Interviewer: The target is a CRISPR-associated protein from Clostridia, possibly just one domain of it: MRQAFLLFSHQLTKSQQDELENKFKVDKIIYLPSDLQSIWSNVPPELPSIKDYLEEIFCWLKEHSKPNDIVLVQGEFGAVFLTANFCIKEGLVPIYSTTRRDVAETILDDETIQTKRNFIHVRFREFEKWD

The starting design is a minibinder of 94 residues: MVEYELRMKVEGYSVTAIIPPMPQGLVNYEFNIESKEGSRFVVFLLYTVDGELKKLLFYKVKEVKEVSKEEVIRIAEKAFARAVRHGLGPSYFR

Predicted starting complex, target first:
Amino acid sequence: MRQAFLLFSHQLTKSQQDELENKFKVDKIIYLPSDLQSIWSNVPPELPSIKDYLEEIFCWLKEHSKPNDIVLVQGEFGAVFLTANFCIKEGLVPIYSTTRRDVAETILDDETIQTKRNFIHVRFREFEKWD
Amino acid sequence: MVEYELRMKVEGYSVTAIIPPMPQGLVNYEFNIESKEGSRFVVFLLYTVDGELKKLLFYKVKEVKEVSKEEVIRIAEKAFARAVRHGLGPSYFR
């Protein structure tokens, strides 16, 4: 049985779920508890270091995961880097979504400028080590 | 999945609201707020899909002229109301 933990600020699309189940052989998909989800989704830009800020998430992953489990790591750049390294050290498999982007801009009736960005999932890709 | 960005003026402030695609859990509205003088702030408003505000985060990015936290939050809430008016309130994500 293989689990997938989602350190991810969005709901999975159907195609993403299908890819995890069929390509990565995931049997159980696990979202973060609400408190940890808030931590992952709101990394403060003012913090000079985020290790302590993320520690509760790492403890939770260590407690609930098994070797070879998948972790979808998508979010703030520094948090992603630290978490991917944590996953590799713990024998977990960190992955991320690749996307294509389409952009459209509209001027609304109160002169608000709306930009619509459509992120189209292409594939999950494993984080790679240089060495 | 679709991310919306709304750029607006609110009482002389320039506000960029970022509305997330397909949120997991709370709907995290990000407001980047700039005063006329160039002071910059970030406010996150985290709502349930039912419209209940559960969390507010405030960050001062750059201070050129002092603006109270309360004033910046008030501007963010007005910007949020405009997002709701354009159909991008929390219920959009049900």

How does it sit?

Designer: Its first strand pairs with a target strand, through backbone hydrogen bonds to target Ile113, Thr115, Arg117 and Phe119. Binder residues 21 to 24 lie against the target loop from Ser9 to Gln11, the binder's sheet covers target Asn42, and its helix reaches target Asp110. These structures and all the effects of edits are computed, not measured in experiments.

Interviewer: The first round changes the binder's glutamate 3 to tyrosine, lysine 55 to tyrosine and arginine 82 to glycine. What happens?

Designer: The predicted effect is negative, and no reliable binding mode emerges. Binder Glu3 and Arg82 normally form salt bridges with target Arg117 and Asp110. Removing both charges may matter, and glycine can destabilize a helix, but the edits cannot be separated.

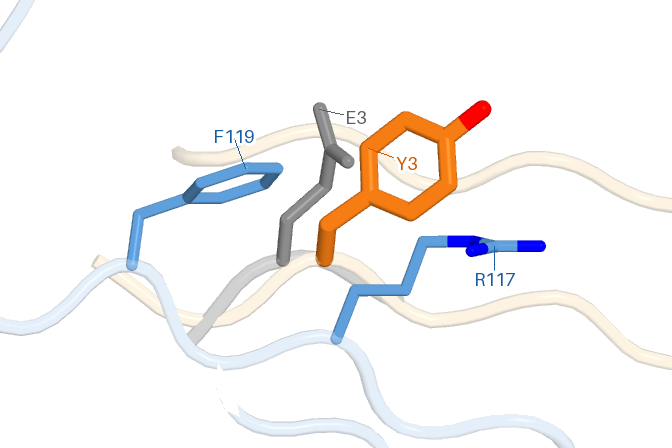
Glutamate 3 to tyrosine, with the old side chain gray, the new one orange, and target Arg117 and Phe119 blue. Here and below, any dashes link polar atoms that lie close in one sampled model; only those that persist from model to model count as bonds in the text.

Interviewer: What about glutamate 3 to leucine with proline 23 to glycine?

Designer: It ranks about level with the start. Binder Leu3 gives up the salt bridge but keeps the backbone bond to target Arg117 and rests against it, so that charge seems dispensable. Binder Gly23 makes no lasting contact, and its neighbours lose bonds to target His10 and Gln11.

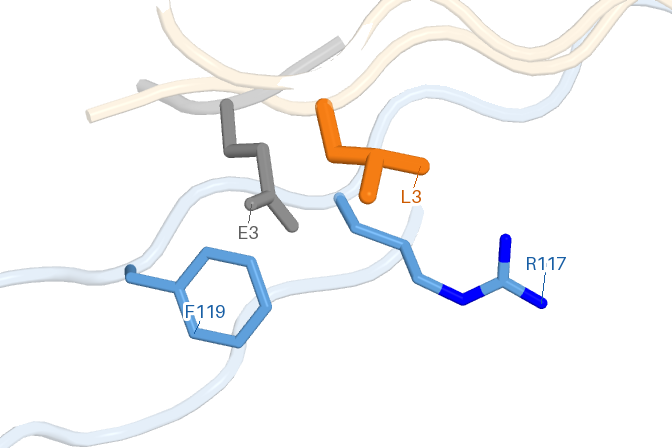
Glutamate 3 to leucine, beside target Arg117 and Phe119.

Interviewer: And methionine 1 to alanine with tyrosine 59 to tryptophan?

Designer: The predicted effect is neutral. Binder Ala1 keeps the backbone bond to target Phe119 but no longer reaches Phe8 or His10. Binder Trp59 covers target Pro45 as well as Pro44 and Glu46, so a gain may offset a loss.

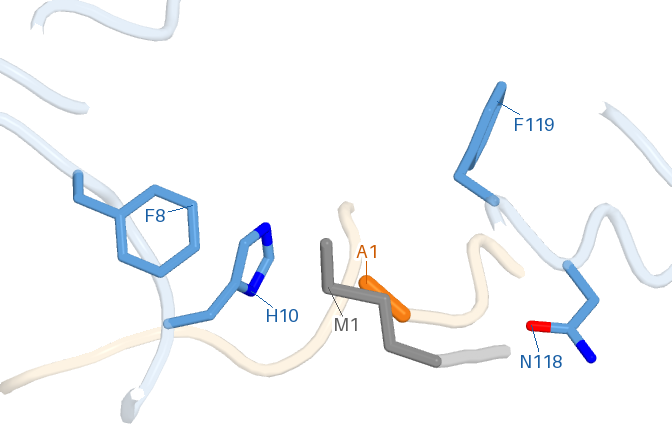
Methionine 1 to alanine, near target Phe8, His10 and Phe119.

Interviewer: Next come tyrosine 4 to glutamine, methionine 8 to asparagine and methionine 22 to threonine.

Designer: That ranks lower, and the binder cannot be placed with confidence. The original side chains lie against the target: Tyr4 on Gln114 and Lys116, Met8 on Thr112, and Met22 on Gln11 and Thr13. Smaller, polar replacements may cover those surfaces poorly.

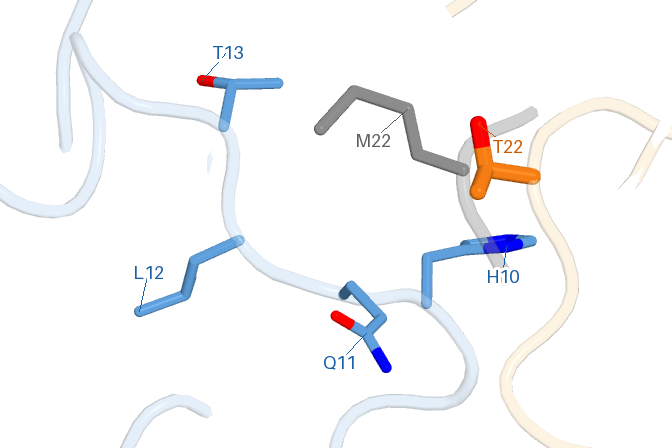
Methionine 22 to threonine, with target His10 through Thr13.

Interviewer: How do proline 23 to histidine and leucine 57 to asparagine fare?

Designer: The ranking hardly moves. Binder His23 fits among target Ser9, His10, Tyr31 and Gln37 and adds hydrogen bonds. However, its neighbours lose their backbone bonds to the target loop, and binder Asn57 only grazes target Asn42, where leucine sits snugly.

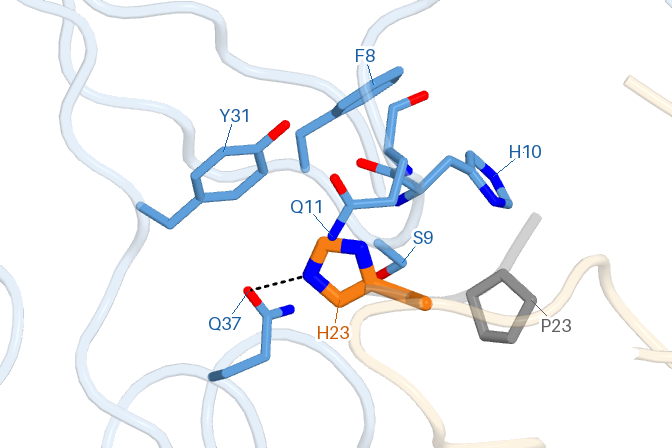
Proline 23 to histidine, among target Ser9, His10, Tyr31 and Gln37.

Interviewer: Tyrosine 4 to glutamate, together with methionine 22 to phenylalanine?

Designer: The predicted effect is negative, with no dependable complex to inspect. Glutamate might seem a partner for target Lys116, but it lacks the ring that lies along that side chain. Rigid phenylalanine could also fit badly beside target Gln11.

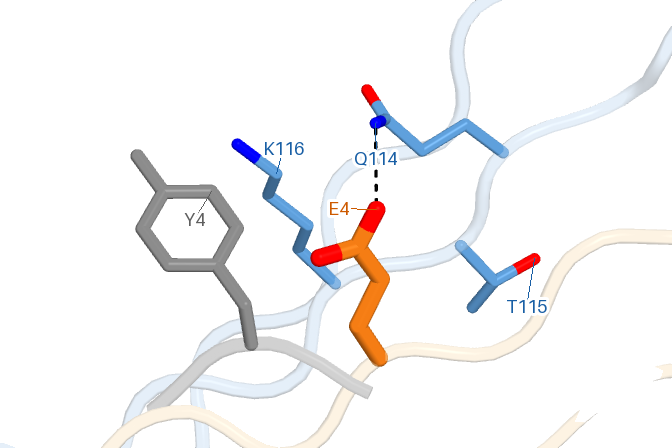
Tyrosine 4 to glutamate, opposite target Gln114 and Lys116.

Interviewer: What comes of methionine 22 to leucine with proline 23 to leucine?

Designer: It ranks about the same, so the start remains the best design so far. Binder Leu23 meets target Ser9 and Gln37, while binder Leu22 loses methionine's hold on target Gln11 and Thr13 and finds no stable replacement.

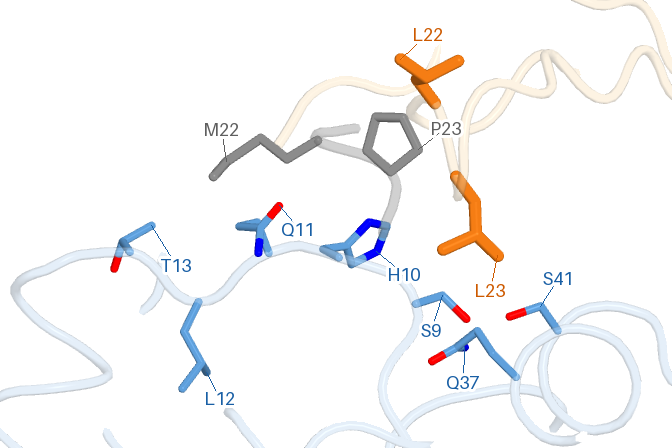
Methionine 22 and proline 23 to leucine, near target Ser9, Gln11 and Gln37.

Interviewer: This round has methionine 1 to glutamine and leucine 6 to lysine.

Designer: The design ranks lower, and its placement is uncertain. Binder Met1 ordinarily leans on target Phe8 and His10, and binder Leu6 on target Thr112 and Gln114. Losing hydrophobic contact at either site could be responsible.

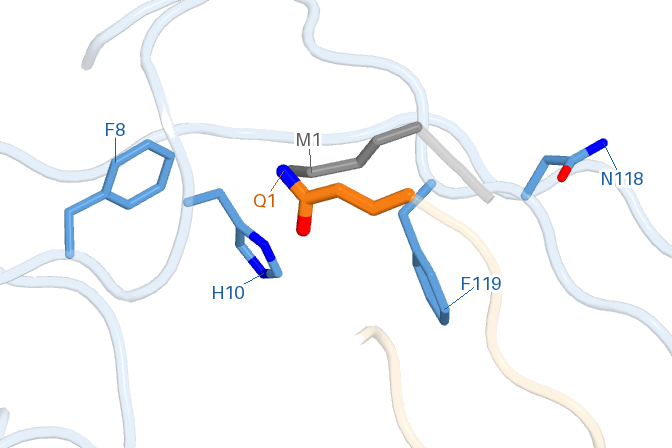
Methionine 1 to glutamine, beside target Phe8, His10 and Phe119.

Interviewer: And valine 2 to tryptophan alone?

Designer: Its predicted effect is negative, leaving no trustworthy binding mode. Binder Val2 sits against target Lys116 and Asn118. Valine is compact and favours strands, so I infer that the large ring disturbs the pairing.

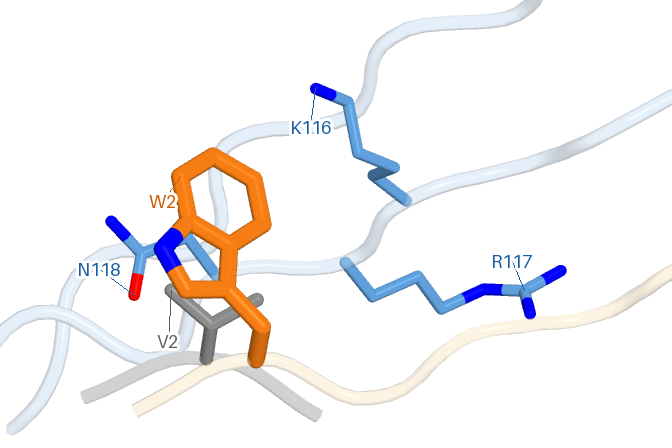
Valine 2 to tryptophan, with target Lys116 and Asn118.

Interviewer: What about glutamine 24 to tyrosine and leucine 46 to threonine?

Designer: The predicted effect is neutral. Binder position 24 lets go of target Ser9, His10 and Tyr31, and position 46 leaves target Asn42. The contacts don't explain why this costs so little.

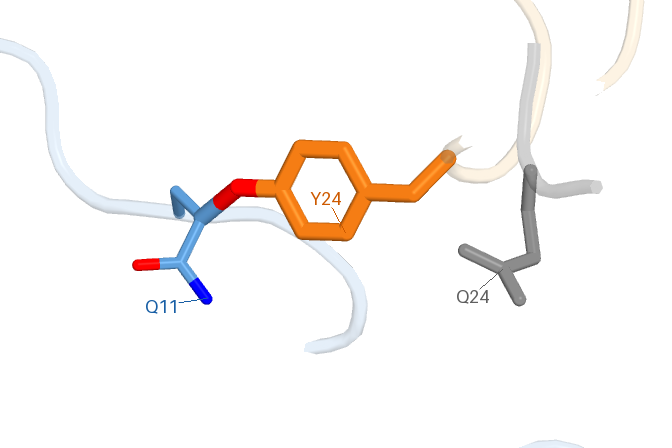
Glutamine 24 to tyrosine near target Gln11, with the old binder laid onto the new pose.

Interviewer: Now valine 2 to proline, tyrosine 4 to isoleucine and methionine 22 to phenylalanine.

Designer: This ranks lower than the start, without a convincing docked structure. Both binder residues that touch target Lys116 change, as does the one beside target Gln11 and Thr13. Proline tends to distort strands, though any of the three could contribute.

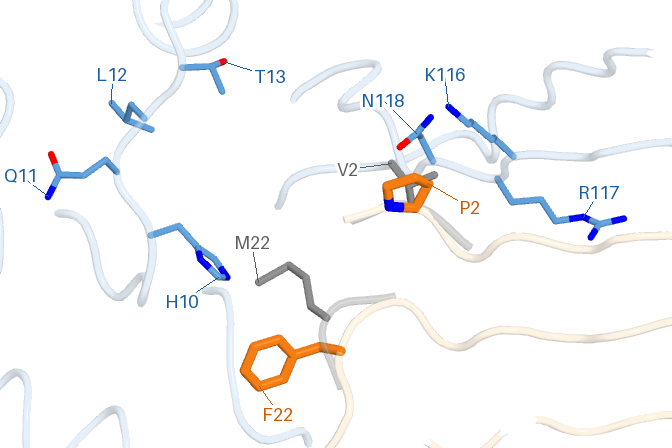
Methionine 22 to phenylalanine and valine 2 to proline, with target Gln11, Thr13, Lys116 and Asn118.

Interviewer: How about leucine 6 to asparagine, proline 20 to lysine and proline 21 to alanine?

Designer: The predicted effect is positive, and all three carry forward. Binder Asn6 still rests on target Thr112 and Gln114, and its amide adds a hydrogen bond to Gln114, which suits this polar surface. Binder Lys20 settles against target His10 as Ala21 withdraws. Binder Met22 shifts from target Gln11 to Gln37 and Ser41, and binder Glu3 loses its salt bridge. Removing two prolines may let the segment rearrange, but no single edit can take the credit.

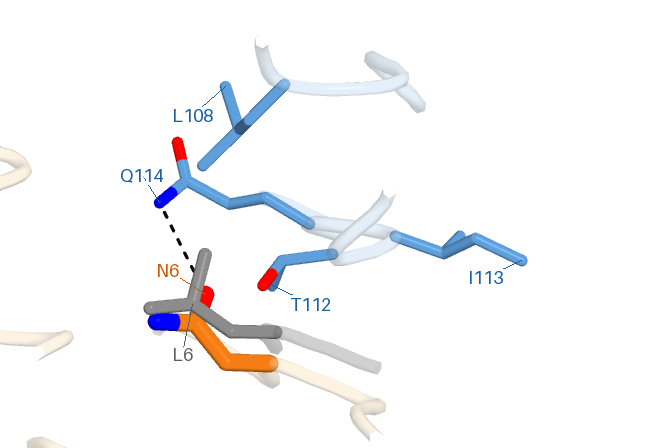
Leucine 6 to asparagine, beside target Thr112 and Gln114.

Interviewer: On that design, what does methionine 22 to leucine do?

Designer: It ranks far higher and becomes the best design so far. Binder Met22 touches target Gln37 and Ser41, whereas Leu22 touches Ser9 and Ser41. That modest change hardly explains the size of the gain, though branched, less flexible leucine may fit the shifted site better. The same edit is part of a neutral pair in round seven, so its value probably depends on the newly changed neighbours, on keeping binder Pro23, or on both.

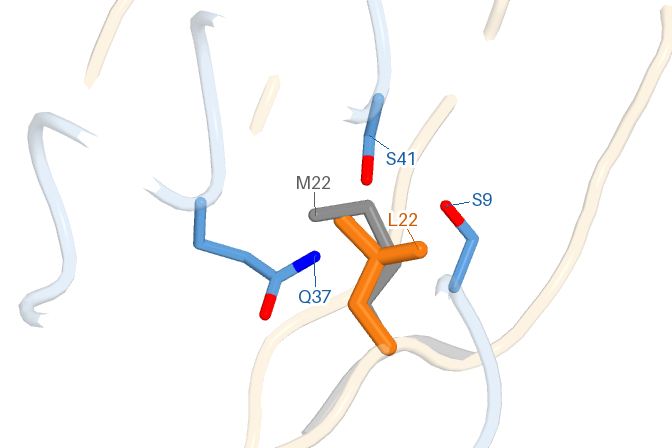
Methionine 22 to leucine, among target Ser9, Gln37 and Ser41.

Interviewer: Next are phenylalanine 44 to valine and histidine 86 to asparagine.

Designer: Together they have a positive predicted effect, and both are kept. Binder Val44 maintains the contact with target Asn42. Binder Asn86, like histidine, touches target Leu108 and hydrogen bonds to Asp110, although it and binder Met8 lose touch with target Thr112. Smaller side chains do much the same work, and the contacts alone don't account for the improvement.

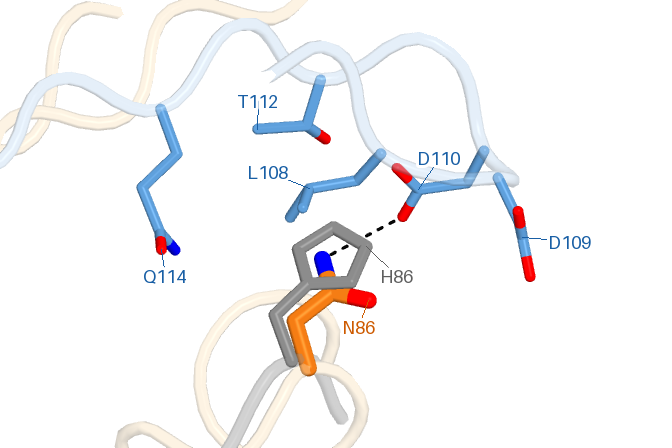
Histidine 86 to asparagine, near target Leu108, Asp110 and Thr112.

Interviewer: And methionine 1 to arginine with valine 2 to serine?

Designer: That ranks far lower than the best design so far. Binder Arg1 keeps its backbone bond but leaves the rings of target Phe8 and Phe119, lying against His10 and Thr13. Binder Ser2 gains a hydrogen bond to target Asn118. That apparently cannot repay the loss of methionine's hydrophobic contact, valine's strand preference, or both.

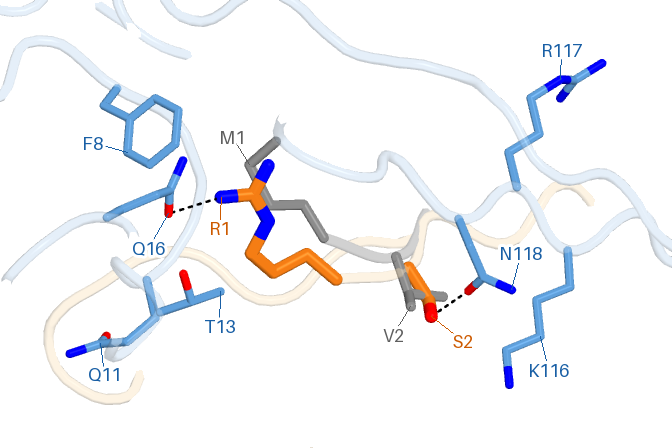
Methionine 1 to arginine and valine 2 to serine, with target Phe8, Thr13, Lys116 and Asn118.

Interviewer: What about arginine 7 to tryptophan, lysine 55 to tyrosine and asparagine 86 to glycine?

Designer: The predicted effect is negative. Binder Trp7 stays on target Ile113 but cannot form arginine's salt bridge with Glu105, and binder Gly86 loses the hydrogen bond to target Asp110. Binder Tyr55 gains bonds to target Ser34 and Asp35, while binder Pro23 slips off target Ser9 and Gln37. The losses seem to outweigh the gains.

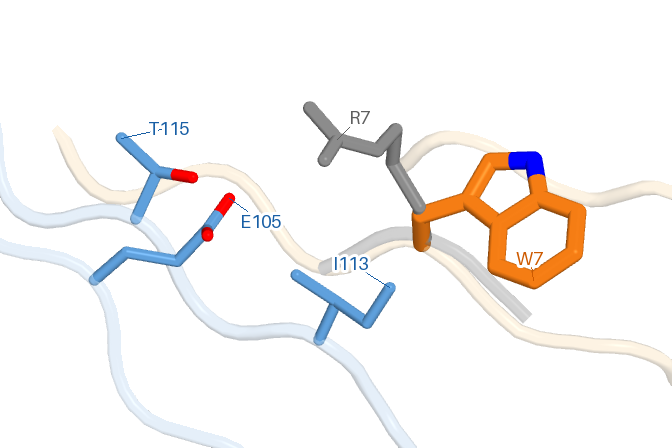
Arginine 7 to tryptophan, beside target Glu105, Ile113 and Thr115.

Interviewer: Which design is best overall?

Designer: The one from round fourteen, which ranks far higher than the start and has a confidently predicted interface. It carries leucine 6 to asparagine, proline 20 to lysine, proline 21 to alanine, methionine 22 to leucine, phenylalanine 44 to valine and histidine 86 to asparagine.

Its sequence is: MVEYENRMKVEGYSVTAIIKALPQGLVNYEFNIESKEGSRFVVVLLYTVDGELKKLLFYKVKEVKEVSKEEVIRIAEKAFARAVRNGLGPSYFR

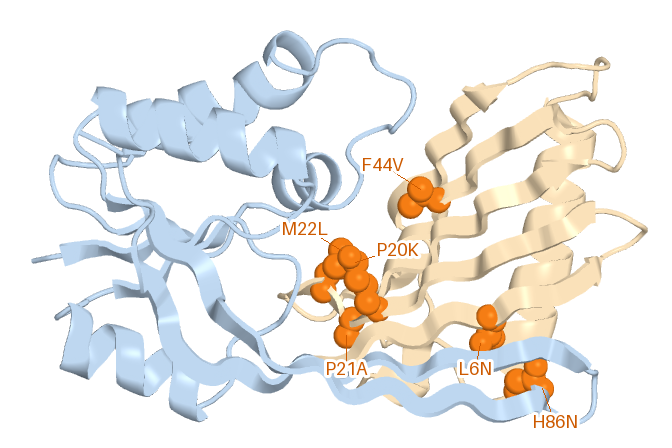
The final complex, with the target pale blue, the binder pale orange and the side chains that differ from the start as orange spheres.

Interviewer: So what does this target want from a binder?

Designer: The predictions favour a strand paired with target residues 113 to 119. On it, they favour hydrophobic Met1 against the target's phenylalanines, compact Val2, aromatic Tyr4 and an amide at position 6, with binder Glu5 and Arg7 meeting opposite charges on target Arg117 and Glu105.

Elsewhere they favour binder Leu22, the clearest single gain, beside Pro23 in the site formed by target Ser9, Gln37 and Ser41. Binder Asn28 and a small hydrophobic Val44 meet target Asn42, and an aromatic residue at binder position 59 covers target Pro44. Binder Arg82 and Asn86 offer target Asp110 a positive charge and hydrogen bond donors.

They disfavour tryptophan at binder position 2. Less certainly, since the edits come in groups, they argue against proline or serine there, polar residues at 1, replacing Tyr4, phenylalanine or threonine at 22, and removing the partners of target Glu105 and Asp110.